# Shaping a minibinder against 4-hydroxy-3-methylbut-2-enyl diphosphate reductase

A phenylalanine ring, surrounded by prolines, a methionine and a rim of polar side chains, marks this site on bacterial 4-hydroxy-3-methylbut-2-enyl diphosphate reductase. All complexes described here are computer models, so every outcome is a prediction and none is a measurement.

Target: MKIVLSETLSYCFGVRKTLELTDRLLAERPDRTYYMLGEIVHNEHVIEDLVAKGLRIVQTLEDVPPDGVVILQSHGSARKRYRELEERALEYVDATCPMVKIIHDRIREVEAEGRTPVVIGQVGHEEVRGIVGQVARAIVVKTPDEVTPELFEGVRRAGIVAQSTFIEEDALRIVERIRGIVPDVVFHDTICQPTKTRQREVESHTRRADCVIVIGSKHSANTMHLFHIARKINPQTHLIDKPESVETIAIPSGATVFVASGASTPGELIVEVVRRLEARDGASGRPEEKTAALPGKGKGGGA

Starting 74-residue minibinder: MEEGVRRLRRLVEILKKEKLTKYQRESVEVLEFQLEYVPDGSWKEVKDYVKKNELLWELFEKYGGLEEVKEIIQ

Predicted complex (target, then binder):
């Protein structure tokens, strides 16, 4: 078989920043206890390693003692979260991705201009909650079908931002539908370039592959977006979150196998998957060509 | 890649010394952030960001480095 690796594997810049910062803080300040609301990634091994180093994962700020330090994650937080930290006099380290902060700035500008804020994104996702939490009210839409005259009743001027990981083509369709209803629309395309690059690469390589393997958790929206993009093009698209799962995939002799991953998938998992794919091919040939190098082993869960 | 990253970091430092508009500053800061966290596998994402960012192209043309950037991102 010929194994073709995505050029954009493993963690995005924001996840890398948060994981590297967390690992560094735990190592350099063992006299402090660091708390995080929820998990950075959906990988038990990565989380267990951080917890073993002293990280505490909590559900609410009420569980953080007065001398605890809160790490704010890459996906961003609503304004009220910052007020809560200040009211409780809790020290915090802000690991919010700069590209997410730009989205916050844009939607605040939209509101300040007197436009109705609109967020393209998945209701319930932490990033979208953080974006909506920057303004008094926002309309949230995920699909073109949700764009109705009733939802936009009375809206004359709108300003649109998008969740940083949203599917680019879907966002553009939603914007077009809104422009058909609202006479004055400004779209701030806040989908980050890494998201666009990964999605375009998966779409392109899937057309040339006999089999596609997307590595990541089914609980990761980014991973599932890549899987769905690939699956629409090639029914021989597989989602795996454990290395041993690759052994049950039917791969014809001489097949081209494209390997991609979500933006929260550890490099170590990808390396082991590729190693098992190569072992299935036996020792009959060295890998002839790879599109990109395997991601390095991350310390602190980074690339 | 490591040489490309080092060259772009140097160019970013030149831009940081200039008076920039809000949006120009944001573009430079995002590039700086990406260059800090690009040890593996992300170079294509950085190159695509530079290729698609008109404000960065205008700044490199105005303050220097445009031809070097073209060479770096091919």
């Amino acid at each position: 078989m010929k194994i073709v690796l995505s050029e954009t594997l493993s963690y995005c810049f924001g996840v890398r920043k948060t994981l590297e910062l967390t690992d560094r803080l735990l190592a350099e300040r063992p006299d402090r206890t660091y708390y995080m609301l929820g998990e950075i990634v959906h990988n038990e091994h990565v989380i267990e390693d951080l917890v073993a180093k002293g990280l505490r994962i909590v559900q609410t700020l009420e569980d953080v003692p007065p001398d605890g330090v809160v790490i704010l994650q890459s996906h961003g937080s609503a304004r009220k979260r910052y007020r809560e930290l200040e009211e409780r006099a809790l020290e915090y380290v802000d690991a919010t991705c700069p590209m997410v902060k730009i989205i916050h700035d844009r939607i605040r500008e939209v509101e300040a201009e007197g436009r109705t804020p609109v967020v393209i994104g998945q209701v319930g996702h932490e990033e979208v909650r953080g974006i909506v939490g920057q303004v008094a009210r926002a309309i949230v839409v995920k699909t073109p079908d949700e764009v109705t005259p009733e939802l936009f009743e009375g809206v004359r001027r709108a300003g649109i931002v998008a969740q940083s990981t949203f599917i680019e083509e879907d966002a553009l369709r939603i914007v077009e539908r809104i422009r058909g209803i609202v006479p004055d629309v400004v779209f701030h395309d806040t989908i980050c370039q890494p998201t666009k690059t990964r999605q375009r690469e998966v779409e392109s390589h899937t057309r040339r592959a006999d089999c596609v393997i997307v590595i990541g958790s089914k609980h990761s929206a980014n991973t599932m977006h890549l899987f769905h993009i690939a699956r629409k093009i090639n029914p021989q698209t597989h989602l795996i979150d454990k290395p041993e799962s690759v052994e049950t995939i039917a791969i014809p002799s001489g097949a081209t196998v494209f390997v991609a991953s979500g933006a929260s998938t550890p490099g170590e998992l990808i390396v082991e998957v590729v190693r098992r794919l190569e072992a299935r091919d036996g020792a009959s040939g060295r890998p002839e060509e790879k599109t990109a190098a395997l991601p390095g082993k991350g310390k602190g869960g980074g690339a | 890649m490591e040489e490309g990253v080092r060259r772009l970091r140097r160019l970013v430092e030149i831009l940081k010394k200039e008076k920039l508009t809000k949006y120009q500053r944001e573009s430079v800061e995002v590039l700086e952030f990406q260059l800090e966290y690009v040890p593996d596998g992300s170079w294509k994402e950085v190159k695509d960001y530079v290729k698609k960012n008109e404000l960065l192209w205008e700044l490199f043309e105005k303050y220097g480095g445009l031809e070097e950037v073209k060479e770096i991102i091919q």

The ring belongs to target Phe13, which meets Phe33 and Gln34 of the binder's second helix, Glu45 and Val46 of its third, and Ser42 of the connecting loop. Each variant makes one substitution in the running best, initially the starting design, and is compared with it.

## 1. Aspartate 40 to proline

Changing aspartate 40 to proline is predicted to impair binding severely. The aspartate, in the binder's loop, only grazes target Arg16, yet the variant cannot be placed reliably on the target. So faint a contact explains little, though proline may distort the loop.

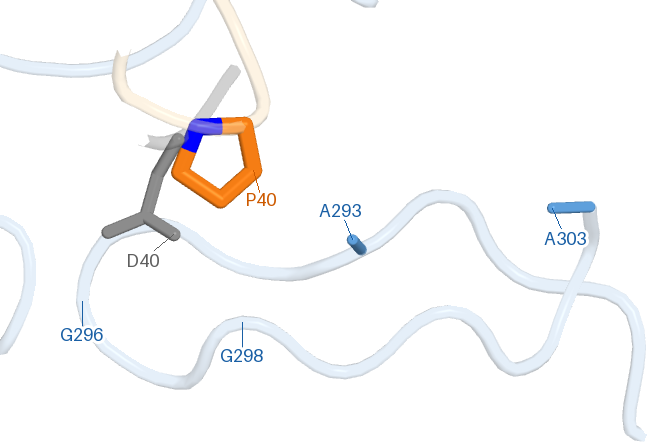
Aspartate 40 to proline with target Ala293, Gly296, Gly298 and Ala303; the old side chain is gray, the new one orange and target residues blue. In every panel, a dashed line is a polar contact in that particular model; the discussion ignores those that don't recur across predictions.

## 2. Aspartate 40 to valine

With valine replacing aspartate 40, the modelled interaction gets much weaker. Valine finds no lasting partner, and binder Lys44 loses its salt bridge to target Glu7, although that need not be the cause. A branched, nonpolar residue may suit this loop poorly.

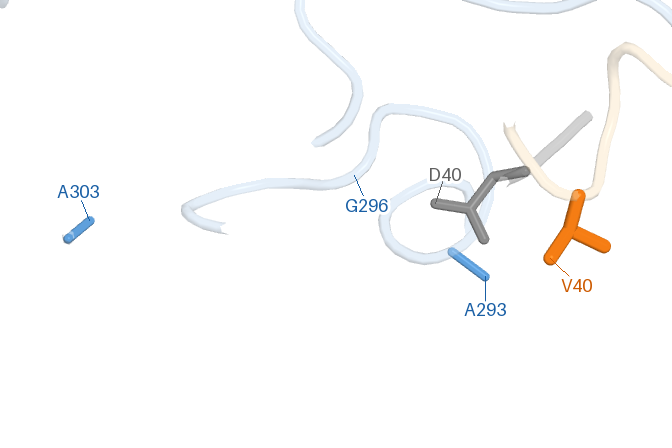
Aspartate 40 to valine, with target Ala293, Gly296 and Ala303.

## 3. Glutamate 26 to lysine

Substituting lysine for glutamate 26 gives a far poorer predicted binder. From the second helix, the glutamate rests against target Ile102 and forms a salt bridge with Arg106, despite lying near the acidic Asp105. The variant has no dependable docking position, perhaps because lysine repels the arginine.

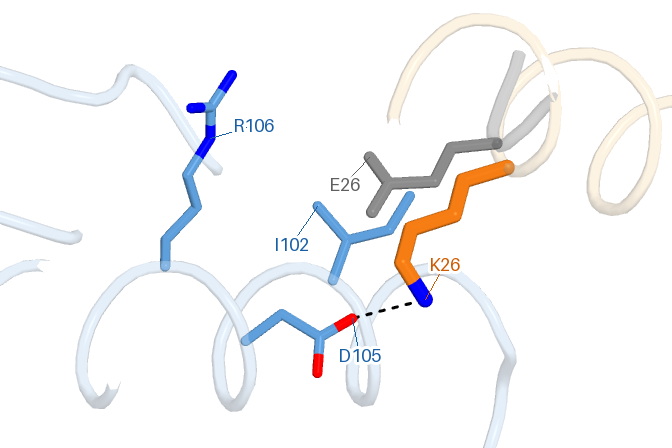
Glutamate 26 to lysine, with target Ile102, Asp105 and Arg106.

## 4. Aspartate 48 to glutamine

Aspartate 48 to glutamine is predicted to be very damaging. This third-helix aspartate lies against target Gln193 and Thr197 and hydrogen bonds to the threonine. No convincing complex forms with glutamine, whose longer, neutral side chain may fit that arrangement badly.

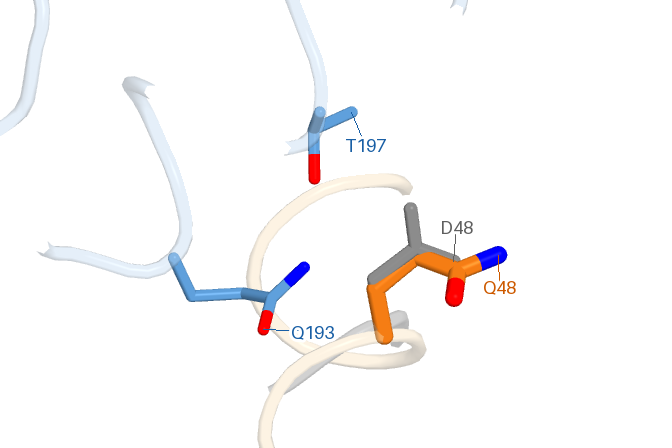
Aspartate 48 to glutamine, with target Gln193 and Thr197.

## 5. Glutamate 26 to leucine

When glutamate 26 becomes leucine, predicted binding falls sharply, and the binder's placement turns uncertain. Leucine could in principle cover target Ile102, but it cannot hydrogen bond to Arg106. Lysine cannot accept such a bond either, suggesting that the arginine needs an acceptor here.

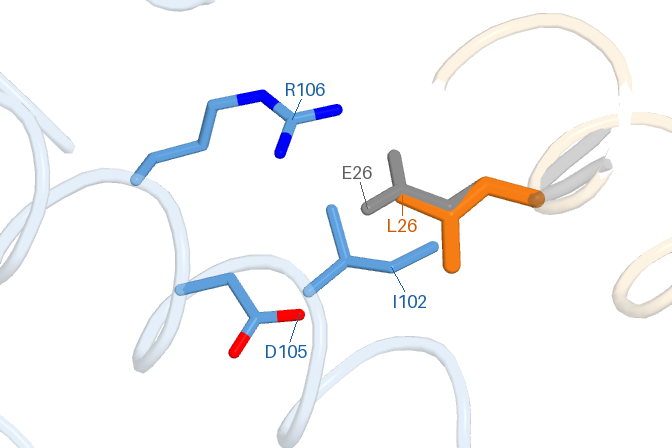
Glutamate 26 to leucine, overlaid on the earlier pose beside target Ile102, Asp105 and Arg106.

## 6. Lysine 22 to histidine

Exchanging lysine 22 for histidine greatly weakens the modelled interaction. The lysine, on the second helix, sits near target Arg106 and pairs with Glu109. Histidine is shorter and mostly uncharged, so losing that salt bridge may explain why no clear binding arrangement emerges.

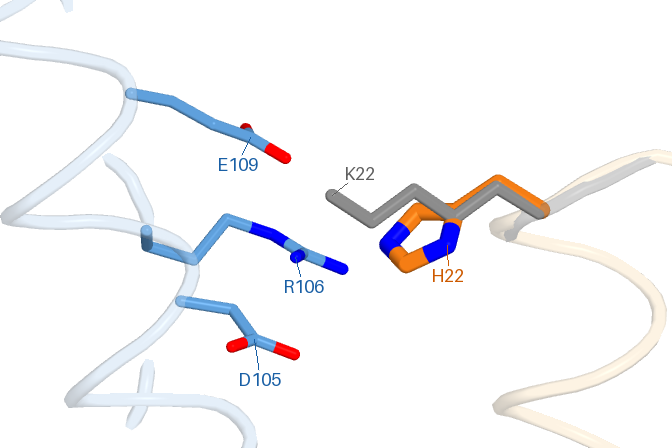
Lysine 22 to histidine, overlaid on the earlier pose beside target Asp105, Arg106 and Glu109.

## 7. Glycine 41 to asparagine

Asparagine in place of glycine 41 is expected to impair binding heavily. The glycine merely brushes target Glu7 and Thr8, so contacts do not explain the variant's uncertain placement. The binder's loop may need backbone angles that glycine adopts most easily.

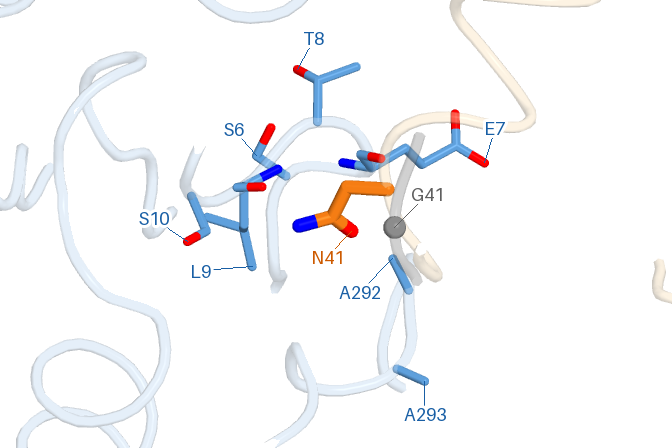
Glycine 41 to asparagine, overlaid on the earlier pose with target Ser6 through Ser10, Ala292 and Ala293.

## 8. Lysine 52 to tyrosine

Changing lysine 52 to tyrosine is predicted to improve binding, and this variant becomes the running best. The third-helix lysine holds a positive charge near target Arg200, whereas tyrosine lies against Gln193. Both reduced repulsion and added packing probably help. Elsewhere, binder Tyr37 gains contact with target Phe13 as Ser42 loses it. Binder Lys44 gives up its salt bridge to Glu7, which therefore seems dispensable.

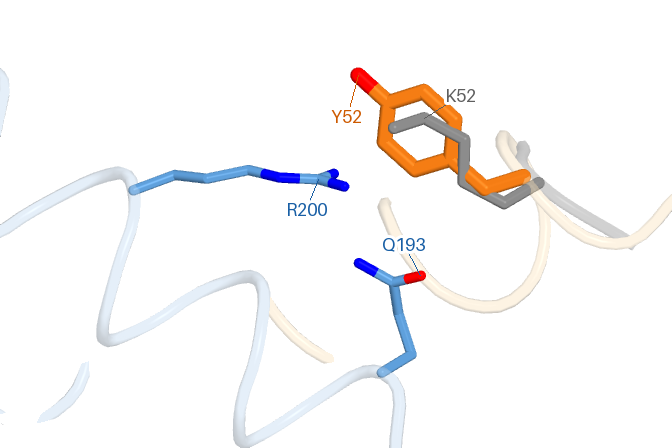
Lysine 52 to tyrosine, with target Gln193 and Arg200.

## 9. Glutamate 45 to tryptophan

Replacing glutamate 45 with tryptophan yields a much poorer predicted binder. The glutamate nestles among target Thr8, Phe13, Pro194 and Thr197 and forms a salt bridge with Arg198. The variant does not dock convincingly, plausibly because the bulky ring supplies no countercharge and crowds the site.

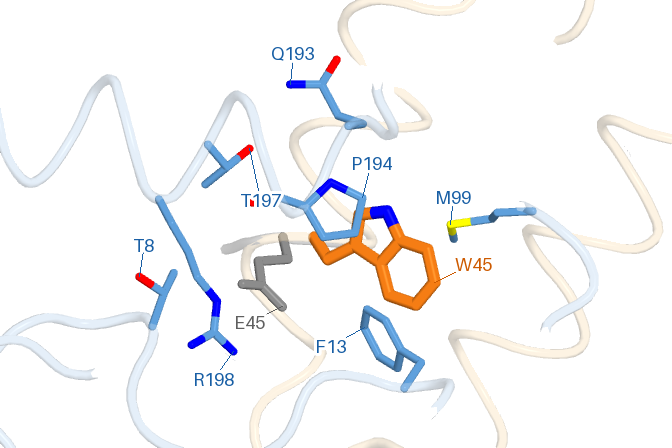
Glutamate 45 to tryptophan, overlaid on the earlier pose among target Thr8, Phe13, Pro194, Thr197 and Arg198.

## 10. Aspartate 48 to glycine

On changing aspartate 48 to glycine, the modelled interaction gets far weaker, with no trustworthy pose. Glycine has no side chain to meet target Gln193 or bond to Thr197, and it tends to destabilize helices. Together with the glutamine result, this suggests a need for a short, acidic residue.

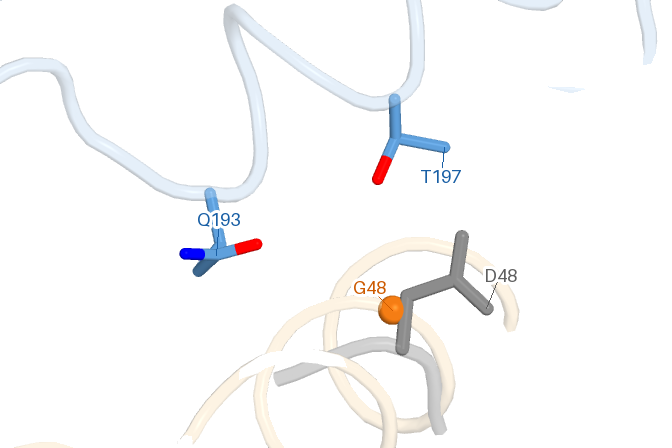
Aspartate 48 to glycine, with target Gln193 and Thr197.

## 11. Lysine 44 to asparagine

Lysine 44 to asparagine is predicted to be highly damaging. The long lysine reaches from the third helix along target Glu7, Thr8 and Thr197, while asparagine only hydrogen bonds to Glu7. Binder Ser42 also regains contact with Phe13 as Val38 loses it. The new bond apparently cannot replace the broader packing.

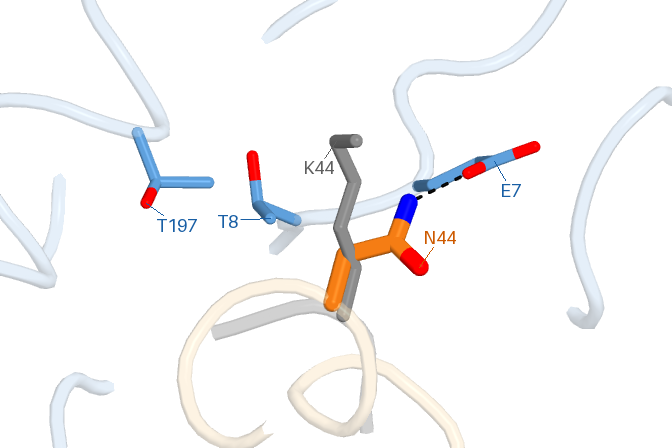
Lysine 44 to asparagine, with target Glu7, Thr8 and Thr197.

## 12. Glutamine 34 to methionine

With methionine replacing glutamine 34, the modelled interaction gets stronger, so Met34 joins Tyr52 in the running best. Methionine keeps the glutamine's contacts with target Phe13 and Met99 and adds Pro194. A flexible hydrophobic chain probably matches this nonpolar patch better than an amide does. Binder Asp40 also gains a hydrogen bond to the backbone of target Gly296, and Ser42 returns to Phe13 as Tyr37 leaves it.

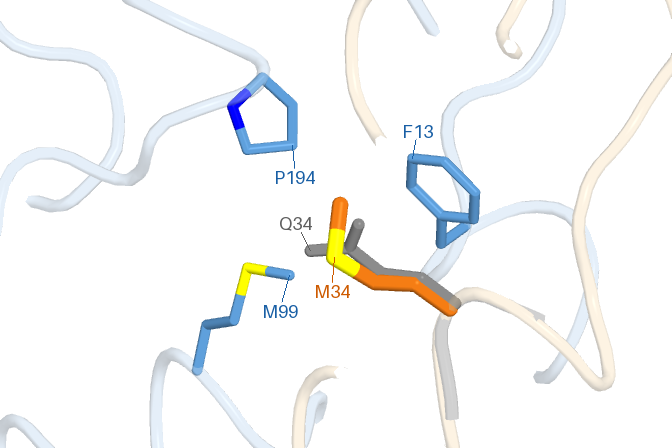
Glutamine 34 to methionine, with target Phe13, Met99 and Pro194.

## 13. Glutamate 45 to methionine

Substituting methionine for glutamate 45 is predicted to impair binding greatly, leaving the binder's position unresolved. Methionine is much closer to glutamate in size than tryptophan is, yet neither can pair with target Arg198. The missing charge is the likeliest shared cause.

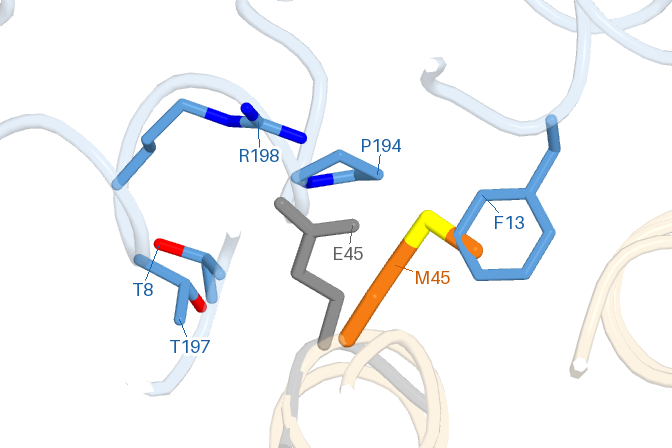
Glutamate 45 to methionine, overlaid on the earlier pose among target Thr8, Phe13, Pro194, Thr197 and Arg198.

## 14. Aspartate 40 to glutamate

Aspartate 40 to glutamate is predicted to be tolerated, with no clear gain, so aspartate stays. The bond to target Gly296 disappears, and glutamate makes no persistent contact. Set beside proline and valine, this suggests that charge or loop shape matters more than that bond.

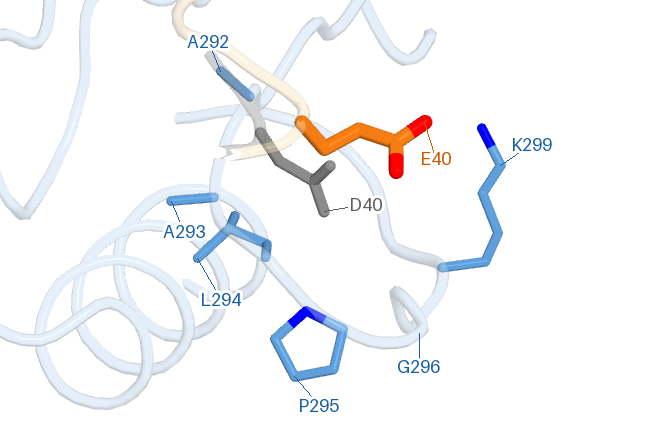
Aspartate 40 to glutamate, with target Ala292 through Gly296 and Lys299.

## 15. Tyrosine 49 to glutamate

Turning tyrosine 49 into glutamate leaves predicted binding about the same, and the running best keeps its tyrosine. The third-helix ring leans on target Gln193, whereas glutamate only skims Gln193 and Pro194. Binder Asp40 loses its bond to Gly296, but Tyr52 picks up packing against Gln193, which may compensate.

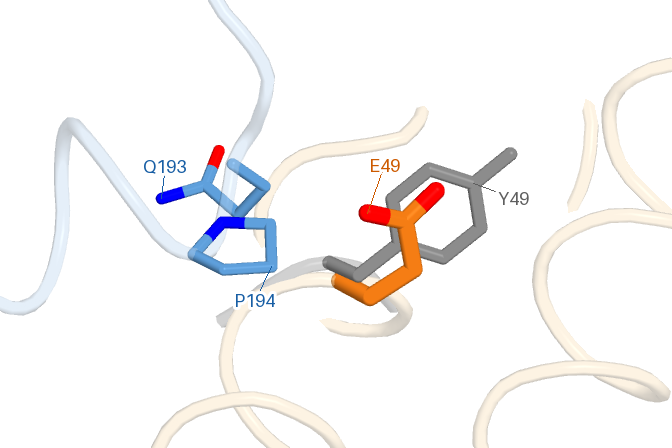
Tyrosine 49 to glutamate, with target Gln193 and Pro194.

## 16. Glutamate 26 to glutamine

Changing glutamate 26 to glutamine is predicted to be advantageous, and the substitution is kept. Glutamine still rests on target Ile102 and hydrogen bonds to both Asp105 and Arg106. Being both donor and acceptor, the amide probably satisfies the arginine without repelling the aspartate. Binder Lys22 gains a salt bridge to Asp105, and Tyr37 again meets Phe13. In the loop, Asp40 trades its Gly296 bond for a backbone hydrogen bond to target Arg16, while Pro39 loses contact with Phe13 and Arg16.

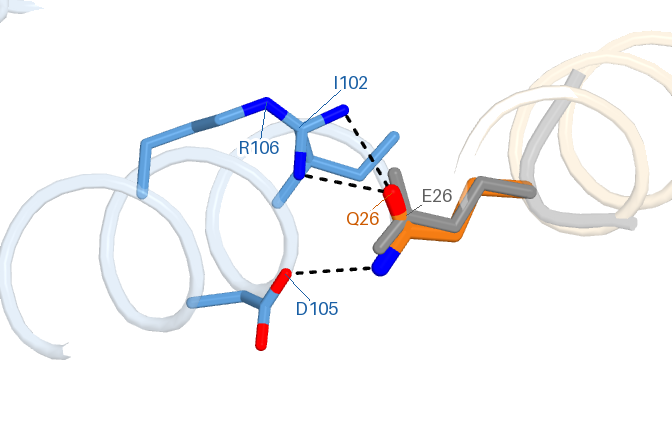
Glutamate 26 to glutamine, with target Ile102, Asp105 and Arg106.

## What this target wants from a binder

The best design combines Gln26, Met34 and Tyr52 and is a far better predicted binder than the start.

Final sequence: MEEGVRRLRRLVEILKKEKLTKYQRQSVEVLEFMLEYVPDGSWKEVKDYVKYNELLWELFEKYGGLEEVKEIIQ

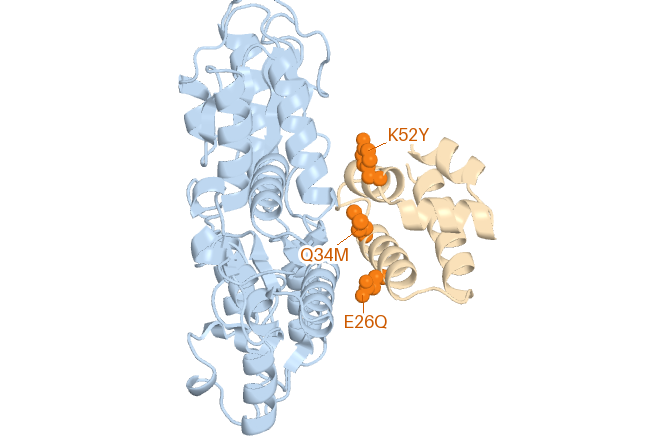
The final complex, with the target pale blue, the binder pale orange and the substituted side chains as orange spheres.

The predictions favor a hydrophobic centre, with binder Val30, Phe33, Met34, Tyr37 and Val46 covering the patch around target Phe13 and Met99. Of these positions, only 34 is tested directly.

Around that centre, they favor closely matched partners: lysine at binder position 22 for target Asp105 and Glu109, an amide at 26 for Asp105 and Arg106, glutamate at 45 for Arg198, and aspartate at 48 for Thr197. They also prefer the long lysine at 44 and tyrosine at 52, while position 49 accepts either tyrosine or glutamate.

The models disfavor lysine at 26 or 52, where target arginines lie close, and nonpolar replacements at 26 or 45. They also disfavor proline or valine at 40 and asparagine at 41, preferring an acidic residue followed by glycine in this loop despite its light contact with the target.